# Designing an antibody against nucleoid-associated protein BK004_00555

An antibody that covers charged groups must replace the water it strips from them with polar partners, while also fitting the nonpolar surface nearby. This site on the bacterial nucleoid-associated protein BK004_00555 posed both problems, with adjacent glutamates lying between a helix and a strand.

Target sequence: MFNKLKQFKDLRSQAKTLQSALAEETVEVEKDGVTITMNGNQEITAVDVSPSLLSPEKKQQLESAIKTANTSAIEKTKRIMAKKMQSMGGLEGLGLK

Starting antibody Fv: VH: EVQLQQSGAELVKPGASVKLSCTASGFTPNVPTLHWVKQRPEKGLEWIGRISILLDITKYDPKFQDKATITADTSSNTAYLQLSSLTSEDTAVYYCAGSKNMALAYWGQGTTLTVSS VL: DIQMTQSPASLSASVGETVTITCRASGNIGNRLAWYQQKQGKSPQLLVYNANKLADGVPSRFSGSGSGTQYSLKINSLQPEDFGSYYCQHYVSNPYTFGGGTKLEIK

Predicted starting complex, target first:
Amino acid sequence: MFNKLKQFKDLRSQAKTLQSALAEETVEVEKDGVTITMNGNQEITAVDVSPSLLSPEKKQQLESAIKTANTSAIEKTKRIMAKKMQSMGGLEGLGLK
Amino acid sequence: EVQLQQSGAELVKPGASVKLSCTASGFTPNVPTLHWVKQRPEKGLEWIGRISILLDITKYDPKFQDKATITADTSSNTAYLQLSSLTSEDTAVYYCAGSKNMALAYWGQGTTLTVSS
Amino acid sequence: DIQMTQSPASLSASVGETVTITCRASGNIGNRLAWYQQKQGKSPQLLVYNANKLADGVPSRFSGSGSGTQYSLKINSLQPEDFGSYYCQHYVSNPYTFGGGTKLEIK
Repeated sequence: MFNKLKQFKDLRSQAKTLQSALAEETVEVEKDGVTITMNGNQEITAVDVSPSLLSPEKKQQLESAIKTANTSAIEKTKRIMAKKMQSMGGLEGLGLK
Repeated sequence: EVQLQQSGAELVKPGASVKLSCTASGFTPNVPTLHWVKQRPEKGLEWIGRISILLDITKYDPKFQDKATITADTSSNTAYLQLSSLTSEDTAVYYCAGSKNMALAYWGQGTTLTVSS
Repeated sequence: DIQMTQSPASLSASVGETVTITCRASGNIGNRLAWYQQKQGKSPQLLVYNANKLADGVPSRFSGSGSGTQYSLKINSLQPEDFGSYYCQHYVSNPYTFGGGTKLEIK
């Protein structure tokens, strides 16, 4: 009974520690004049837009570039977590102890 | 309370390698991301790279990628900076620094490296 | 890579004056910018992070401002202990480059 409370507090602390470390990892993606910087918790931390996209006739091009860059940035952040998960359990999960 | 303690001064010959250390203590719950910064005599600060010990992720400024190797030992909370093929351009003070909110909030005392024939 | 252009490279001022040091980034850094002070023979110390937030223990006469690509450190009413070198640094993307530095000297 008290072991489950301790386990929950330990998991919460580990999650906060991992979240804090992920906040300091960044990825950068550029697509068609839009650059998105995103941290390991999938928060956008910077956006840069080429001046050539800052006109009404470029609206659809800008919107498409933002969507594409954001999707790509999220994929890159997932690789950070995937690598960490692999390092924590890959060999034990394969029974190579 | 929190401390980054760096290894002592080094005098080495050109062409050699050297390994500098930085030991973190007093940090809770975890050692922060540790960065290495170079400062040549009477020059500014140059960022070399950093290591997230928890995530086992190392990043470098590309201009140091063939010069510097950053590693760590989690059991001793120690990061290392190895510099190879030393030249007079490597003569500098090397700082380790720990991050808080991405900024370098904690600084070691610096290690002086002198590369001389 | 984002380049940081810091100006001026050197600055002479008297105690009691107000000075401003600037950094320009070659791309948007989203307020991911810090300012450091380095006194002669000492390690750098963090003054400001995230463009405008004072680090713990830093006197309120220091302030940071800016957005996008233009950032400033302002020092009101200079004190004798404020003379030394100042550096900006961005931390939006790898590499986390420093500005070239500003040497603040007593006039």

All structures and binding outcomes here were computed by structure prediction, not measured. Numbering runs sequentially along each chain. Antibody residues are marked heavy or light, and all others belong to the target. Each design was built on the best one so far, the incumbent, and compared with it.

## Design 1: heavy aspartate 56 to glycine, heavy methionine 102 to arginine

With these mutations, predicted binding suffered. In CDR-H3, heavy Met102 had rested against target Glu24 and hydrogen-bonded to it through its own backbone. Arginine lay against Ala23 instead, and heavy Lys59 lost its bond to the Thr26 backbone. Heavy Gly56 only grazed Lys84. The lost bonds plausibly explained the decline, though neither mutation was tested alone.

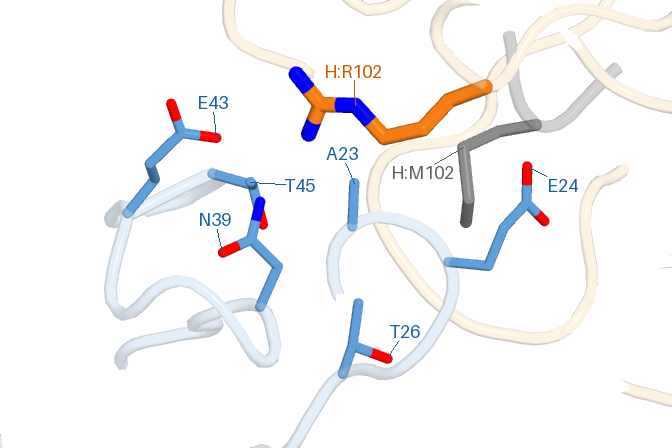
Heavy methionine 102 to arginine, with the old side chain gray, the new one orange, and target residues including Ala23 and Glu24 blue. Dashes in these pictures mark polar contacts in a single prediction; the text counts only contacts that most of the models share.

## Design 2: heavy leucine 55 to valine, light glycine 30 to serine

Carrying this pair, the antibody formed a weaker predicted interaction than the incumbent. Heavy Leu55 in CDR-H2 had spanned target Ala21, Leu22, Glu25 and Lys84, whereas the shorter valine reached only the last two. Heavy Met102 also lost its backbone bond to Glu24. Gains, including light Ser30 against Ala46 and a hydrogen bond from heavy Ser52 to Glu25, apparently could not compensate.

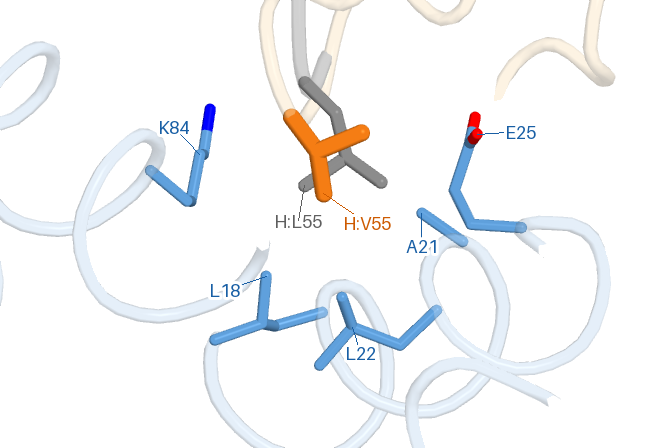
Heavy leucine 55 to valine, near target Ala21, Leu22, Glu25 and Lys84.

## Design 3: heavy isoleucine 57 to valine, light glycine 30 to proline

Following these mutations, the target was predicted to be bound about as well as by the incumbent, which stayed. Valine preserved the CDR-H2 contact with Glu25, suggesting that isoleucine's extra carbon mattered little. Light Pro30 in CDR-L1 met Ala46, while heavy Leu55 slipped off Lys84.

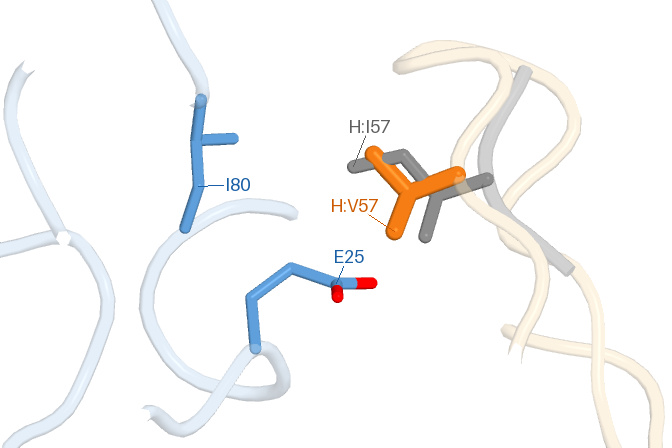
Heavy isoleucine 57 to valine, with target Glu25 and Ile80.

## Design 4: heavy leucine 55 to aspartate, heavy methionine 102 to asparagine

This variant was predicted to engage the target far less strongly than the incumbent. No reliable arrangement of the complex emerged, so new contacts could not be read. A carboxylate would probably be unwelcome beside nonpolar Leu22 and acidic Glu25, but losing methionine may also have contributed.

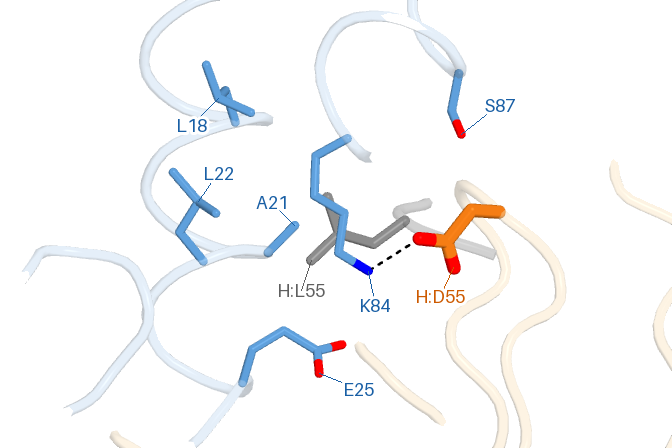
Heavy leucine 55 to aspartate, with target Ala21, Leu22, Glu25 and Lys84.

## Design 5: heavy arginine 50 to tyrosine, light valine 92 to glutamine

Given these mutations, the antibody was expected to bind much as before, and neither was kept. Heavy Arg50 in CDR-H2 had formed a salt bridge with Glu25. Tyrosine substituted a hydrogen bond and packing, so a neutral donor seemed adequate here. Light position 92 in CDR-L3 remained peripheral. Elsewhere, heavy Asn101 gained a backbone bond to Glu24 and heavy Leu55 left Lys84.

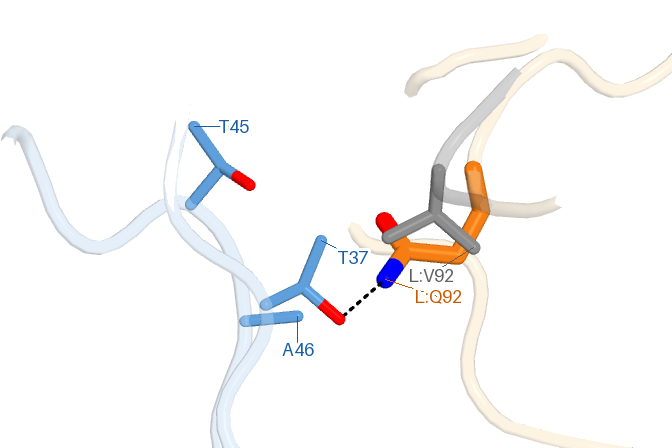
Light valine 92 to glutamine, near target Thr37, Thr45 and Ala46.

## Design 6: heavy serine 52 to lysine

With lysine at heavy position 52, predicted binding suffered severely. Serine had sat in CDR-H2 just within reach of Ala21 and Glu25, and the variant could not be placed with confidence. Lysine might look attractive beside a glutamate, but its long side chain may have lacked room.

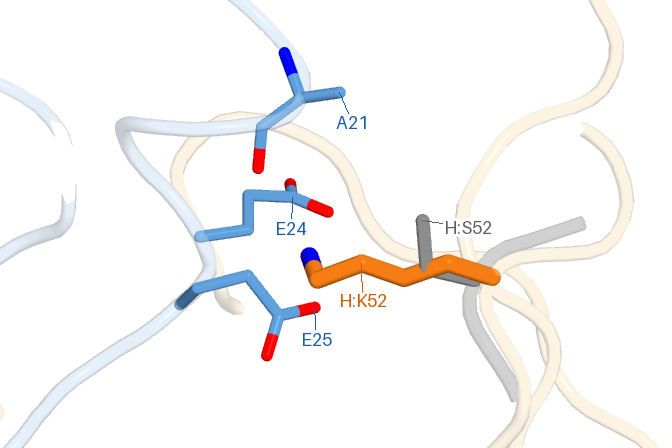
Heavy serine 52 to lysine, overlaid on the incumbent's pose beside target Ala21, Glu24 and Glu25.

## Design 7: heavy proline 29 to threonine, heavy serine 99 to tyrosine

Carrying both mutations, the antibody made a weaker modelled interaction than the incumbent. Heavy Ser99 in CDR-H3 had hydrogen-bonded to Glu24, whereas tyrosine merely leaned on it. The bonds from heavy Met102 to Glu24 and heavy Lys59 to Thr26 also vanished, although light Tyr96 gained one to the Glu24 backbone. Heavy position 29 still only brushed Thr17. Covering a carboxylate while removing its partners was the likely cost.

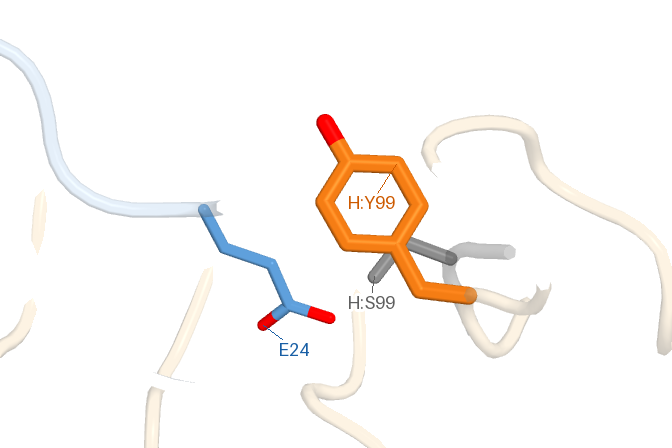
Heavy serine 99 to tyrosine, beside target Glu24.

## Design 8: light glycine 30 to asparagine, light arginine 32 to leucine

After these CDR-L1 mutations, the target was predicted to be bound better than by the incumbent. Glycine had made no stable contact, but light Asn30 lay against Ala46 and hydrogen-bonded to the Val47 backbone. Light Leu32 rested on Thr45, as arginine had. Heavy Leu54 also reached Ala21, and heavy Asn101 gained a backbone bond to Glu24.

An amide suits the exposed backbone of a strand, which may explain the gain, but the two mutations' contributions could not be separated. Both were carried forward in the new incumbent.

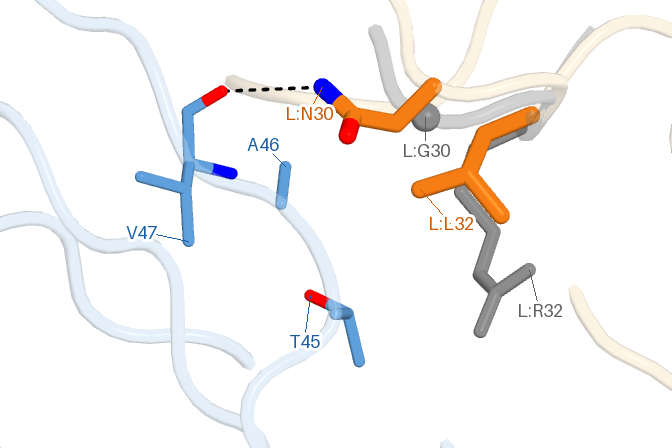
Light glycine 30 to asparagine and arginine 32 to leucine, with target Thr45, Ala46 and Val47.

## Design 9: heavy leucine 55 to lysine

The lysine variant engaged the target far less strongly in the prediction than the incumbent did. Leucine's contacts with Ala21, Leu22, Glu25 and Lys84 gave way to an uncertain pose. This largely nonpolar patch probably could not accommodate a buried charge, especially beside positive Lys84.

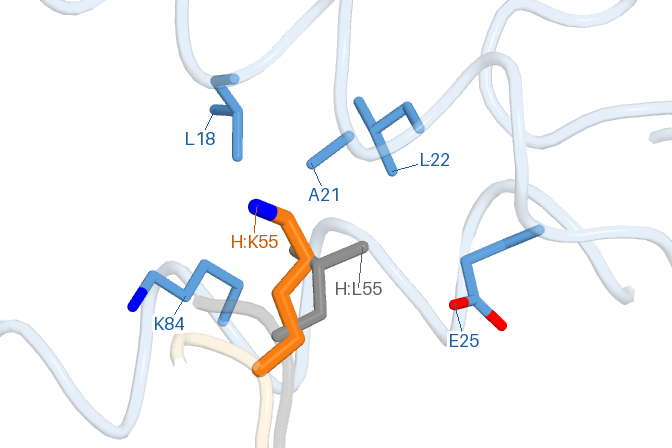
Heavy leucine 55 to lysine, overlaid on the incumbent's pose near target Ala21, Leu22 and Lys84.

## Design 10: heavy leucine 55 to lysine, light leucine 32 to tryptophan

Given this pair, the antibody was expected to bind far worse. Again no dependable complex formed in the model. Because the lysine had been so damaging alone, the result said little about whether tryptophan could replace light Leu32 against Thr45.

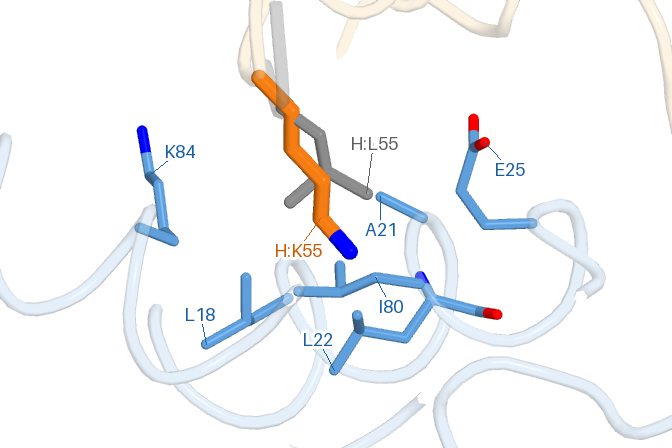
Heavy leucine 55 to lysine, overlaid on the incumbent's pose near target Leu22, Ile80 and Lys84.

## Design 11: heavy serine 52 to asparagine

With asparagine at heavy position 52, predicted binding improved. Where serine had made only glancing contact, asparagine hydrogen-bonded to both the Ala21 backbone and Glu25, and nestled against that glutamate. Heavy Pro32 settled onto Ser20 and Glu24, while heavy Leu55 gave up Glu25. The amide seemed long enough to bridge two partners without the crowding suspected for lysine. This design became the incumbent.

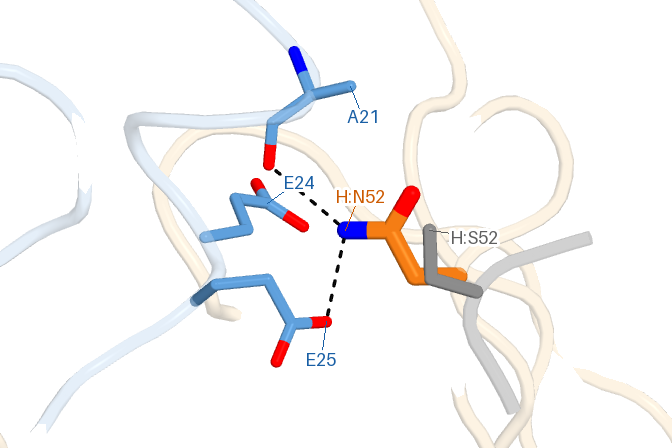
Heavy serine 52 to asparagine, with target Ala21, Glu24 and Glu25.

## Design 12: heavy threonine 28 to leucine, heavy methionine 102 to glycine

Carrying these mutations, the antibody formed a weaker computed interaction than the incumbent. Heavy position 28 made no lasting contact either way. Glycine kept the backbone bond to Glu24 but lost methionine's packing, and heavy Thr33 and heavy Arg50 lost their bonds to that residue. Methionine may therefore have steadied the surrounding network.

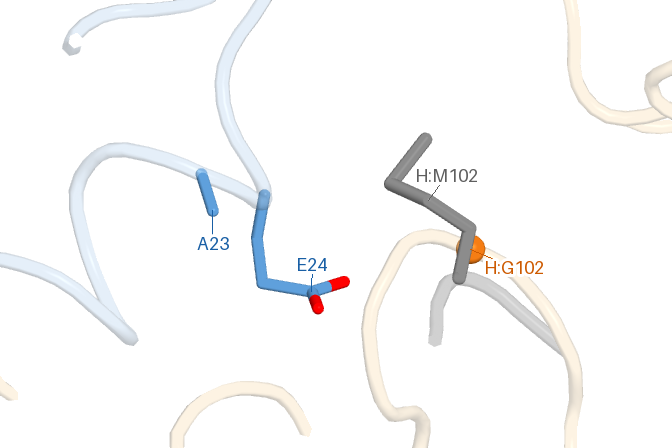
Heavy methionine 102 to glycine, near target Ala23 and Glu24.

## Design 13: heavy isoleucine 53 to leucine, light serine 93 to isoleucine

Following this pair, the target was predicted to be held about as well as before, so the incumbent stayed. Heavy position 53 remained out of steady contact. Light Ile93 in CDR-L3 pressed against Glu28, which serine had only skimmed, but the added contact brought no evident benefit.

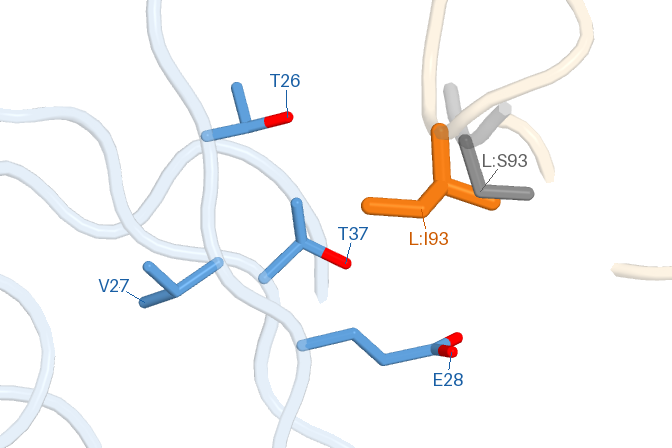
Light serine 93 to isoleucine, near target Thr26, Glu28 and Thr37.

## Design 14: heavy threonine 33 to phenylalanine

The phenylalanine variant was predicted to engage the target far less strongly than the incumbent. Heavy Thr33 in CDR-H1 had hydrogen-bonded to Glu24. The ring touched Ala21, Glu24 and Glu25 but offered no donor, while heavy Pro32 lost Glu24 and heavy Leu55 lost Leu22. Its bulk probably both shielded the carboxylates from water and disturbed neighbouring packing.

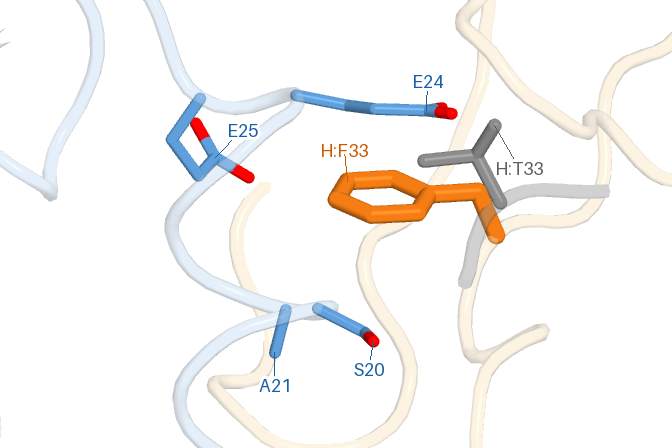
Heavy threonine 33 to phenylalanine, with target Ala21, Glu24 and Glu25.

## Design 15: heavy isoleucine 53 to leucine, heavy asparagine 101 to glutamine

Given these mutations, the antibody was expected to bind about the same, and neither was retained. Heavy Leu53 again found no steady partner. Heavy Gln101 in CDR-H3 bonded to Glu24 through its backbone, where asparagine had only grazed it. Asparagine had made that bond in earlier designs, so it did not require glutamine.

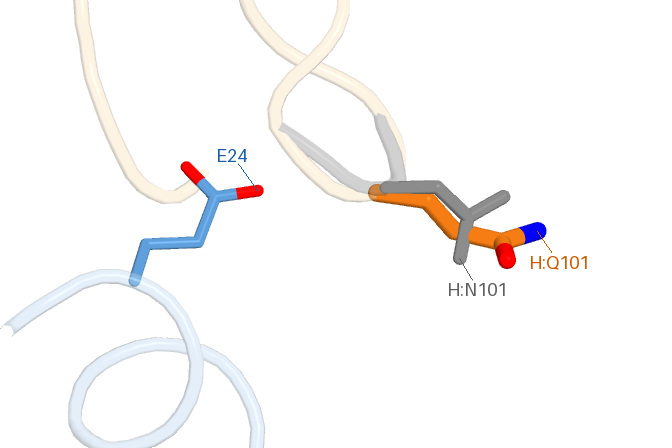
Heavy asparagine 101 to glutamine, beside target Glu24.

## Design 16: heavy threonine 33 to aspartate

With aspartate at heavy position 33, predicted binding fell sharply. The hydrogen bond to Glu24 gave way to a negative charge close to both Glu24 and Glu25. Heavy Pro32 came off Ser20 and Glu24, and heavy Arg50 lost its bond to the Glu24 backbone. Repulsion probably compounded the loss of the hydroxyl, which phenylalanine had also lacked.

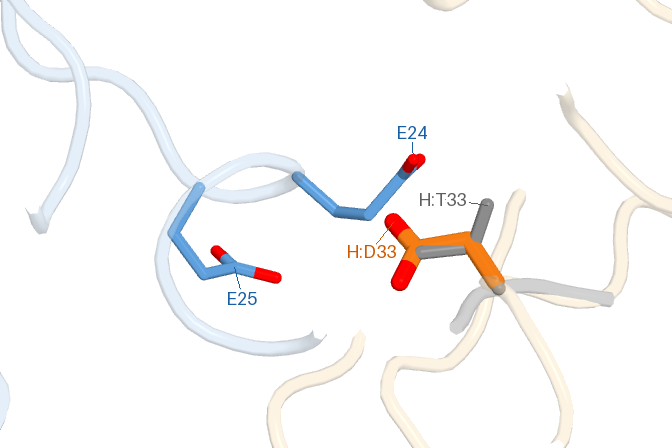
Heavy threonine 33 to aspartate, beside target Glu24 and Glu25.

## The resulting antibody

The best overall was design 11: VH: EVQLQQSGAELVKPGASVKLSCTASGFTPNVPTLHWVKQRPEKGLEWIGRINILLDITKYDPKFQDKATITADTSSNTAYLQLSSLTSEDTAVYYCAGSKNMALAYWGQGTTLTVSS VL: DIQMTQSPASLSASVGETVTITCRASGNINNLLAWYQQKQGKSPQLLVYNANKLADGVPSRFSGSGSGTQYSLKINSLQPEDFGSYYCQHYVSNPYTFGGGTKLEIK

It combined light glycine 30 to asparagine, light arginine 32 to leucine and heavy serine 52 to asparagine. Its predicted binding was far better than that of the starting antibody, with moderate confidence in the modelled interface.

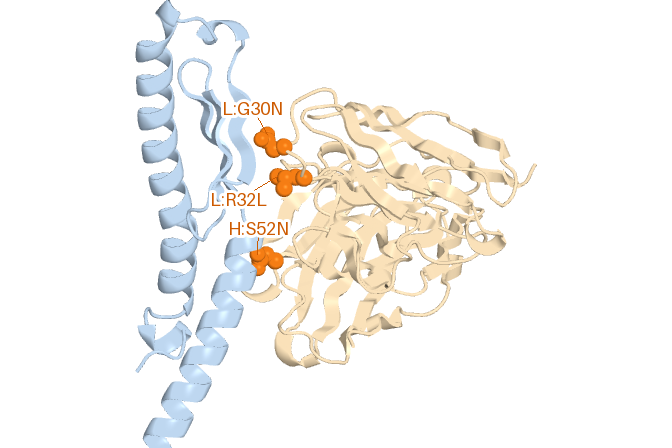
The whole final complex, with the target pale blue, the antibody pale orange and side chains that differ from the start as orange spheres.

## What this target wanted

The predictions favored hydrogen-bond donors around target Glu24 and Glu25: small hydroxyls at heavy 33 and 99, an amide at heavy 52, and arginine at heavy 50, where tyrosine also seemed tolerated. Beside them, they favored nonpolar packing, with heavy Leu54 and Leu55 on the helical surface, heavy Met102 against Glu24, and isoleucine or valine at heavy 57. On the strand from Thr45 to Val47, they favored light Asn30 and Leu32 as a pair.

They disfavored a charged or shorter side chain at heavy 55, lysine at heavy 52, and phenylalanine or aspartate at heavy 33. Designs replacing heavy Ser99 or Met102 also fared worse, although those mutations, like valine and aspartate at heavy 55, were seen only alongside others. Extra contact alone was not enough, and the predictions favored it when the glutamates kept their polar partners and the target's backbone gained one.